Engineer: The target is an anti-anti-sigma regulatory factor from Oxalobacteraceae. Its site is a mostly helical surface bordered by loops, and the binder is a nanobody.

Target sequence: MTFRPASTLTFHNAQTVLDDGLRAIADGQAQIDLSDLTAVDSAAVATLLAWQRAAQQAGKPLSFKNLPTNLQSIVALYGVGDLLHVHADASHH

Starting nanobody: QVQLQESGGGLVQPGGSLRLSCAASGFTDSDYVLSWVRQAPGEGREWVSSIFPIFDLNYYADSVKGRFTIARDNVKNTLYLLMDSLKSDDTAVYYCARGSLENIGGLASWGQGTQVTVSS

Predicted complex (target, then binder):
Amino acid sequence: MTFRPASTLTFHNAQTVLDDGLRAIADGQAQIDLSDLTAVDSAAVATLLAWQRAAQQAGKPLSFKNLPTNLQSIVALYGVGDLLHVHADASHH
Amino acid sequence: QVQLQESGGGLVQPGGSLRLSCAASGFTDSDYVLSWVRQAPGEGREWVSSIFPIFDLNYYADSVKGRFTIARDNVKNTLYLLMDSLKSDDTAVYYCARGSLENIGGLASWGQGTQVTVSS
Repeated sequence: MTFRPASTLTFHNAQTVLDDGLRAIADGQAQIDLSDLTAVDSAAVATLLAWQRAAQQAGKPLSFKNLPTNLQSIVALYGVGDLLHVHADASHH
Repeated sequence: QVQLQESGGGLVQPGGSLRLSCAASGFTDSDYVLSWVRQAPGEGREWVSSIFPIFDLNYYADSVKGRFTIARDNVKNTLYLLMDSLKSDDTAVYYCARGSLENIGGLASWGQGTQVTVSS
């Protein structure tokens, strides 16, 4: 079972999405699937980082998969990619 | 138009400390993420630290964790990088940068940079 936030993760809903993911992490989920995200901004990056910090503090593994290209661009722009544990894309080596 | 001015760099011995400042004139209501990046001679830019006000988050690259502290003074609209236990590998030009949470793709603004040189 994998937590998969719906199409939007932006400034307007980031707190709600953060709380949903924190509950999933507490329930033992180790992966967050980002394949459904189409609308993101800098708040999405902050949300991923907050999830990663919470999992680390709880001693739980967490990784992200299927980051959309626009989110990857924001992560790269802010220079925080090394703080996120991203699952390798299995479609190409 | 937002302008970012870094200051506080200089020549310091290994083990020394410096405080970098980034003064922002014309800060608007869109200071959603603030960062320090650095560039050593002949290398690409390396992320150092970020502060994300939305969730009160600060983060550090592994190479500086435990030695550097990012801080923001909301009264003075100033971003700081407090650097302790400096090493020769910390020698670089340090830039502050900002992005906006409301701008998809996160356009970064950069200052002119301040030189930090750590040598014995």

How do they meet?

Analyst: Every structure and outcome here comes from computational prediction rather than measurement. Numbering runs sequentially along each chain, not by an antibody scheme. The binder's CDR2 lies across the target helix bearing A46, L49 and R53, while binder V33, W47 and L101 meet target Y78, G79 and S42, respectively.

Engineer: The first step is F52Y+Y59V in CDR2. F52 rests on target V45, A46 and L49, and Y59 on target L49, R53 and L83. What happens?

Analyst: The pair is predicted to impair binding, so the starting design remains our template, the best so far. The variant has no reliable placement. An added hydroxyl may suit the nonpolar patch poorly, or valine may lack tyrosine's reach.

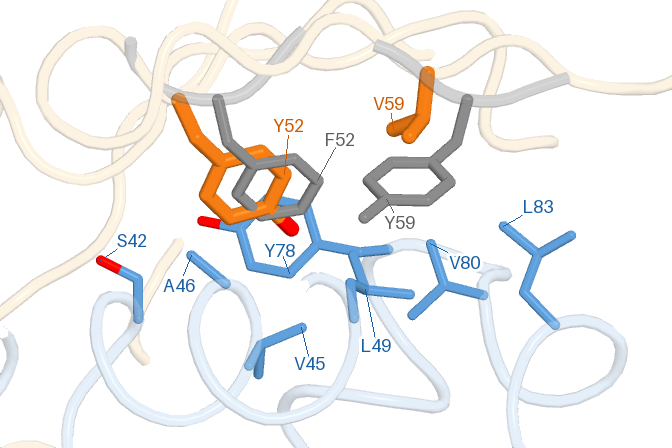
F52Y+Y59V near target V45, A46, L49 and L83, with old side chains gray, new ones orange and target residues blue. Dashes in these pictures mark polar contacts in a single prediction; the text counts only contacts that most of the models share.

Engineer: What about N103S in CDR3, where the asparagine has no consistent partner?

Analyst: A predicted gain, and it enters the template. S103 hydrogen-bonds through its backbone to target S42, including backbone to backbone. Binder D31 gains target F11, and binder F55 gains target A50 and R53, though binder F52 leaves target V45. The smaller side chain probably helps the loop settle against the target.

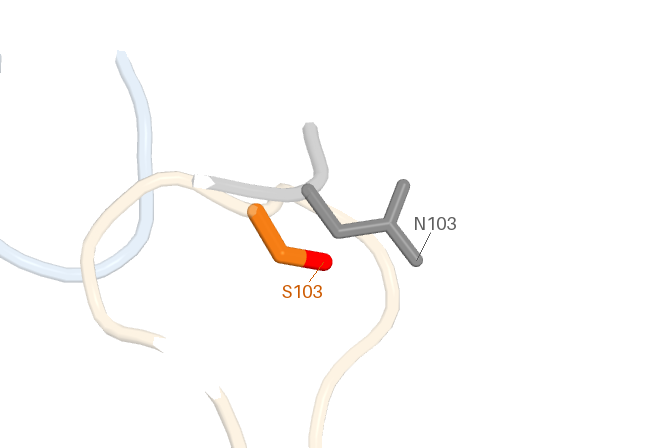
N103S, with no target residue near enough to be drawn.

Engineer: Then F55S+L57F in CDR2. F55 covers target A14, Q15, L18, A46, T47 and A50, with a backbone hydrogen bond to R53. L57 touches target A46, L49, A50 and R53.

Analyst: That is predicted to bind far worse, and the template stays. No dependable pose emerges. Serine would give up a broad aromatic contact, but crowding from the new phenylalanine could also contribute.

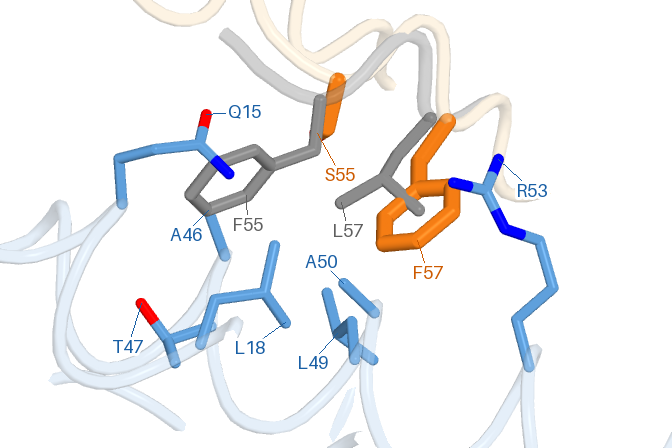
F55S+L57F laid onto the earlier pose, near target Q15, L18, A46, A50 and R53.

Engineer: In CDR3, I104 lies against target D41 and I74. How does I104P fare?

Analyst: It brings a predicted loss and is dropped. Proline holds no steady contact, and binder F55 and D56 lose their backbone bonds to target R53, despite some new packing elsewhere. The ring probably cannot reach as isoleucine does, and may bend the loop.

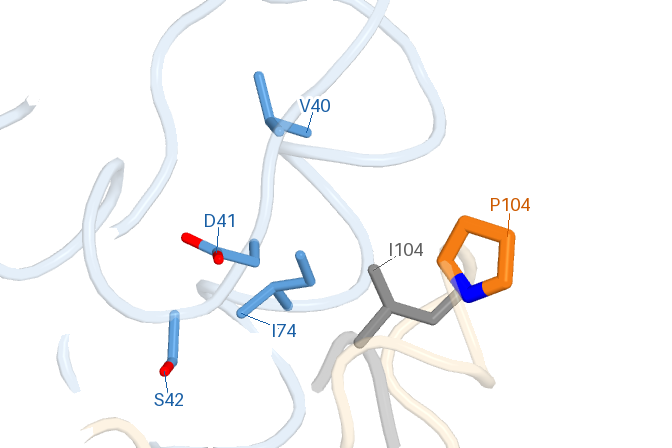
I104P beside target V40, D41, S42 and I74.

Engineer: Its neighbor G105 only grazes target L77. What does G105L do?

Analyst: It is predicted to bind worse, so glycine stays. Leucine finds no lasting partner, binder L101 loses target F11, and the same CDR2 bonds to target R53 disappear. Bulk here may disturb the loop without adding useful packing.

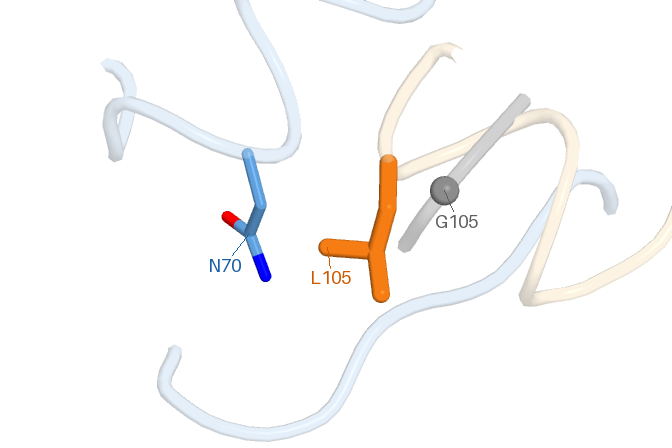
G105L near target N70, with the old binder laid onto the new pose.

Engineer: Next is D56G+I104P. D56 in CDR2 has a backbone hydrogen bond to target R53, and I104 touches target D41 and I74.

Analyst: This step is a predicted loss and is not kept. Neither new residue keeps a stable contact. Since I104P alone is also unfavorable, proline may be explanation enough, and glycine's own effect is unclear.

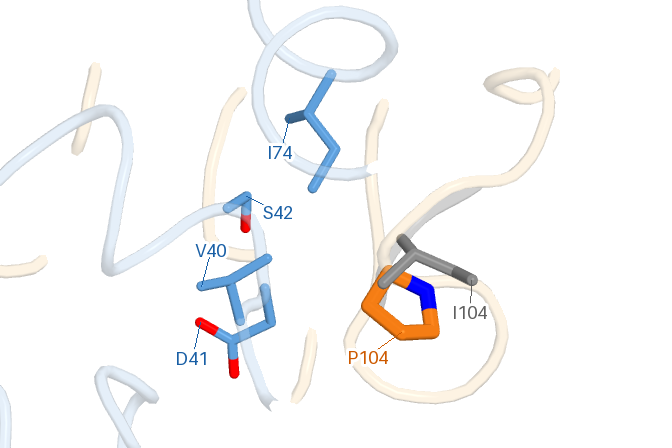
I104P from D56G+I104P, with target V40, D41, S42 and I74.

Engineer: And L107V? That CDR3 leucine leans on target Y78.

Analyst: Valine is predicted to impair binding, so the template keeps leucine. The variant's pose is uncertain, but a shorter, beta-branched side chain plausibly falls short of the tyrosine ring.

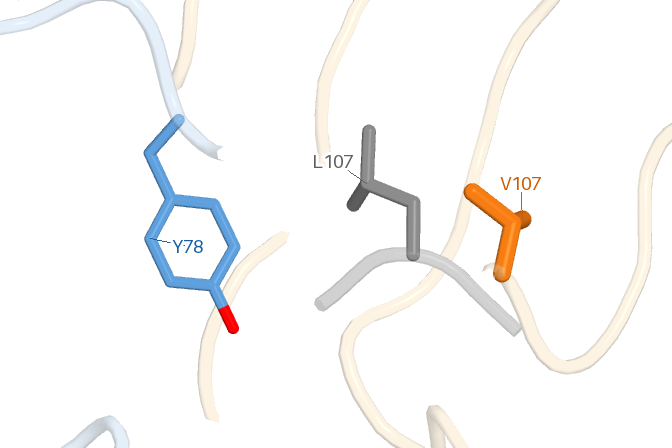
L107V laid onto the earlier pose, beside target Y78.

Engineer: S103D changes the serine whose backbone bonds to target S42. What follows?

Analyst: A large predicted loss, and serine stays. The complex cannot be modelled with confidence. A negative charge may be unwelcome near target D41, or aspartate may reshape the loop, but there are no contacts to confirm either idea.

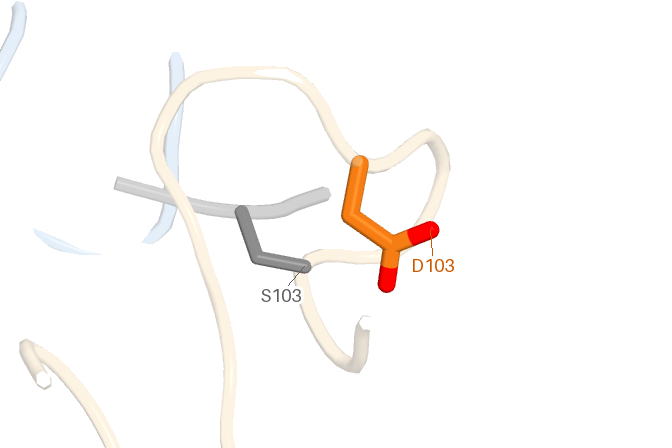
S103D, with no target residue close enough to show.

Engineer: How about D31N+I104L? D31 in CDR1 touches target F11, and I104 sits against target D41 and I74.

Analyst: Together they are predicted to improve binding, and both carry forward. N31 keeps target F11, while L104 retains isoleucine's partners and adds target V40 and N70. Binder F52 also regains target V45. Leucine branches farther from the backbone and may fit this patch better, though removing the charge at 31 could matter too.

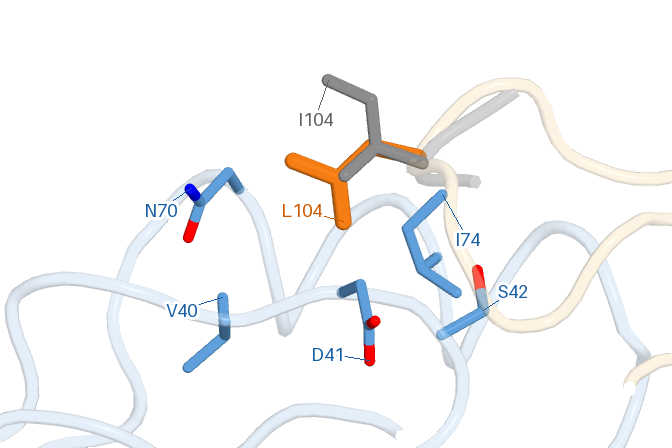
I104L among target V40, D41, S42, N70 and I74.

Engineer: Back in CDR2, take F52E+L57V. F52 contacts target V45, A46 and L49, and L57 contacts target A46, L49, A50 and R53.

Analyst: The predicted loss is large, leaving the template as it is. No convincing arrangement appears. Burying glutamate against a nonpolar helix face is probably costly, and valine may remove further packing.

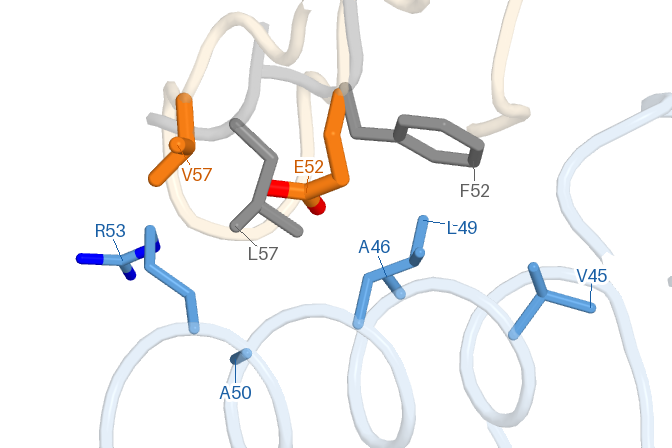
F52E+L57V with target V45, A46, L49, A50 and R53.

Engineer: E102 in CDR3 lies against target F11 and hydrogen-bonds to target H12. What comes of E102P?

Analyst: It is predicted to bind far worse and is discarded. The pose shifts, proline has no regular partner, and the backbone bonds from binder F55 and D56 to target R53 go. Losing the hydrogen bond to histidine and constraining the loop could both be responsible.

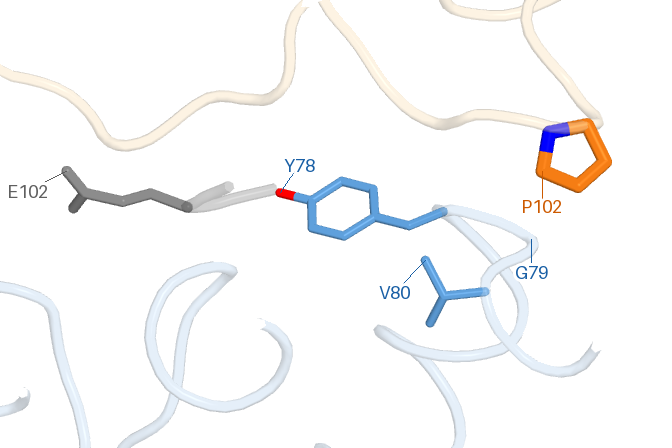
E102P with target Y78, G79 and V80, the old binder laid onto the new pose.

Engineer: Now L104N+G106I in CDR3. L104 touches target V40, D41, N70 and I74, while G106 just brushes target I74, L77 and Y78.

Analyst: The pair is predicted to impair binding greatly, so neither is kept. The binder moves, N104 has no firm contact, and I106 only skims target S73, I74 and L77. Polar asparagine likely replaces leucine's packing poorly, and bulk at 106 may displace the loop.

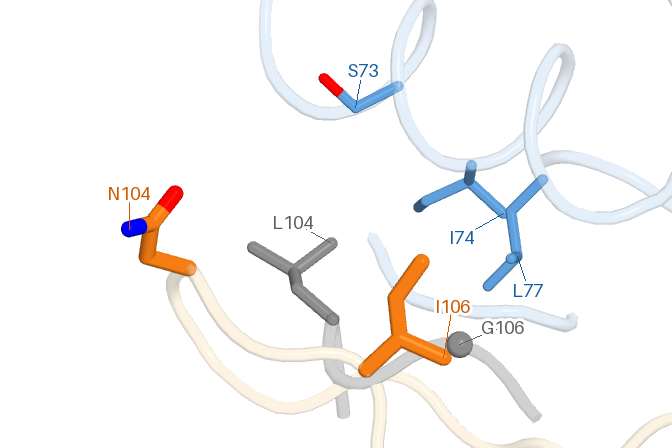
L104N+G106I near target S73, I74 and L77, the old binder laid onto the new pose.

Engineer: What of L101G+L104P? L101 in CDR3 nestles against target F11, S42 and A43, bonding backbone to backbone with S42 and A43. L104 covers target V40, D41, N70 and I74.

Analyst: Another large predicted loss, and the template holds. G101 is left grazing target D41 and S42, and P104 target N70 and I74. Removing both leucines probably strips away packing that also holds the backbone in position to bond.

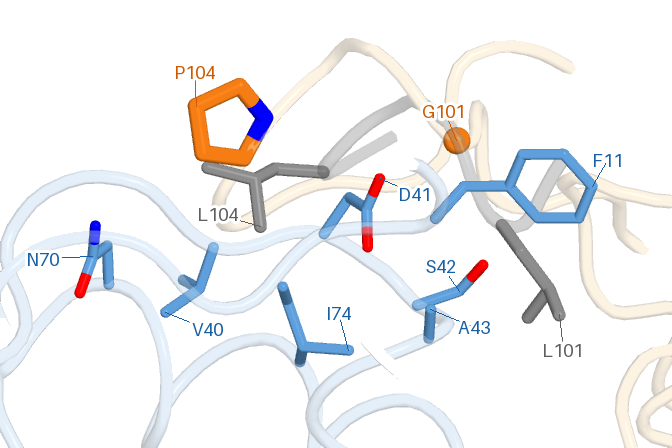
L101G+L104P with target F11, D41, S42, A43, N70 and I74.

Engineer: And I54L+L101F? I54 in CDR2 touches target F11, which L101 shares alongside its hold on target S42 and A43.

Analyst: This variant is predicted to bind much worse and is set aside. L54 moves to target A43 and A46, and F101 to target V40 and D41, without leucine's backbone bonds. Binder E102 loses target F11 and H12. Both changes remain hydrophobic, which suggests that shape matters around target F11.

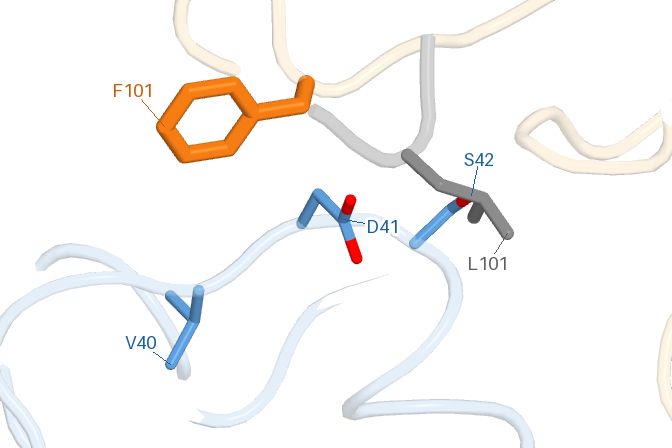
L101F near target V40, D41 and S42, the old binder laid onto the new pose.

Engineer: In the current template, N58 in CDR2 has no persistent contact. What does N58D do?

Analyst: It is predicted to bind better and becomes the template. D58 makes a backbone hydrogen bond to target R53, as binder F55 loses its own. Binder Y59 gains target R53 and binder W47 gains target L83, although W47's bond to target Y78 and binder F52's contact with target V45 go. A negative charge near the arginine may help, even without a salt bridge.

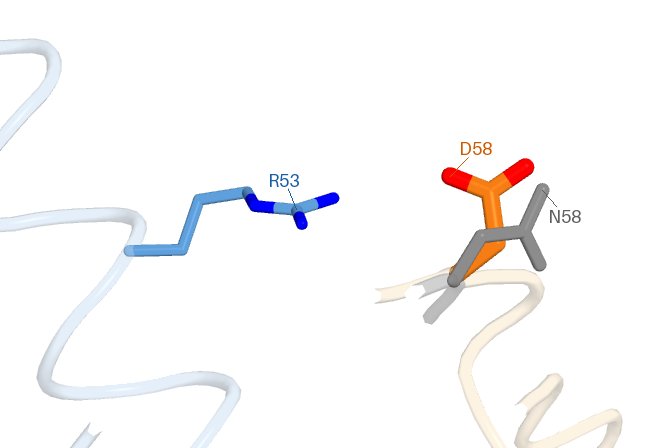
N58D beside target R53.

Engineer: S103K returns to the serine bonded through its backbone to target S42. How does lysine do?

Analyst: It gives a predicted loss, so serine remains. K103 keeps those bonds, and binder D58 even gains a salt bridge to target R53. The contacts do not explain this result.

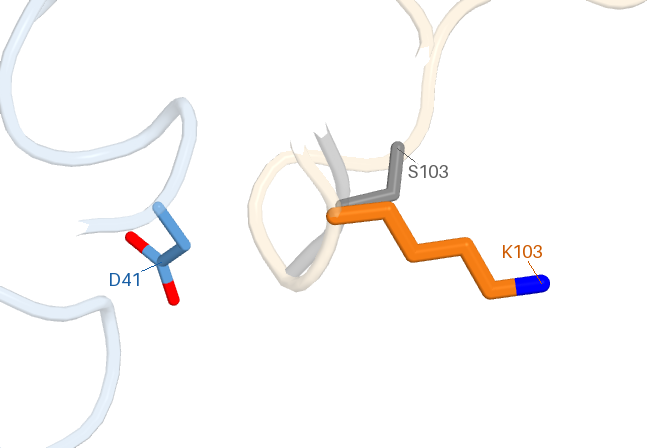
S103K beside target D41.

Engineer: Consider F52S+I54V in CDR2. F52 now rests on target A46 and L49, and I54 on target F11.

Analyst: Binding is predicted to be far worse, and neither change survives. The binder finds no trustworthy placement. Shrinking both side chains probably leaves hydrophobic surface uncovered, though their effects cannot be separated.

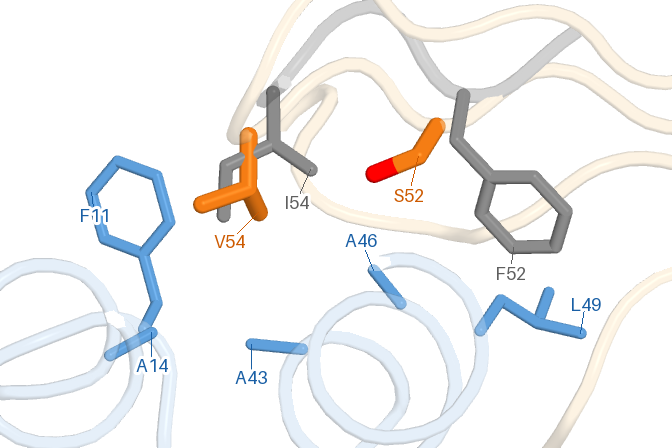
F52S+I54V with target F11, A14, A43, A46 and L49.

Engineer: What about L57E+G105S? L57 in CDR2 now touches only target A50, and G105 in CDR3 brushes target L77.

Analyst: That is a predicted gain, and both join the template. E57 forms a salt bridge with target R53, while S105 still only grazes target L77. The charge pair is the likelier cause, but neither change is tested alone.

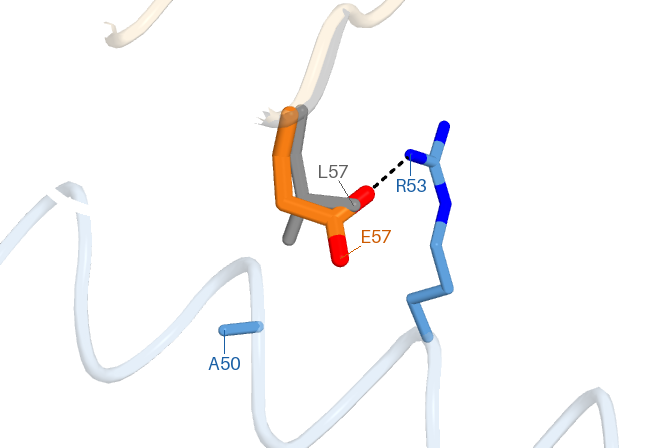
L57E with target A50 and R53.

Engineer: Which design is best overall?

Analyst: That template, carrying D31N+L57E+N58D+N103S+I104L+G105S. It is predicted to bind far better than the start, with a confidently modelled interface.

Final nanobody: QVQLQESGGGLVQPGGSLRLSCAASGFTDSNYVLSWVRQAPGEGREWVSSIFPIFDEDYYADSVKGRFTIARDNVKNTLYLLMDSLKSDDTAVYYCARGSLESLSGLASWGQGTQVTVSS

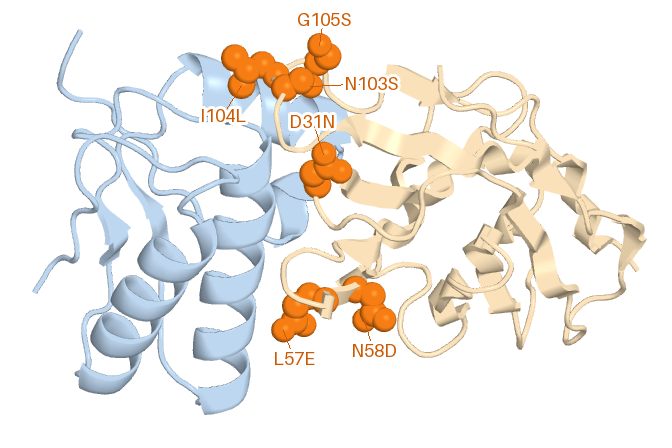
The whole final complex, with the target pale blue, the binder pale orange and side chains that differ from the start as orange spheres.

Engineer: So what does this target want from a binder?

Analyst: The predictions favor a hydrophobic CDR2 core with an acidic edge. Aromatic binder residues F52, F55 and Y59 cover the helical surface around target A46 and L49, and binder I54 meets target F11. Acidic side chains at binder 57 and 58 suit target R53. Alongside, binder V33, W47 and L107 cover the patch from target Y78 to L83.

In CDR3, they favor leucine at 101 and serine at 103, whose backbones bond around target S42, with glutamate at 102 for target F11 and H12, and leucine at 104 for target D41 and I74. They disfavor proline at 102 or 104, aspartate or lysine at 103, leucine at 105 and valine at 107. Replacing the CDR2 aromatics or L101 also looks best avoided, though that evidence comes only from paired changes.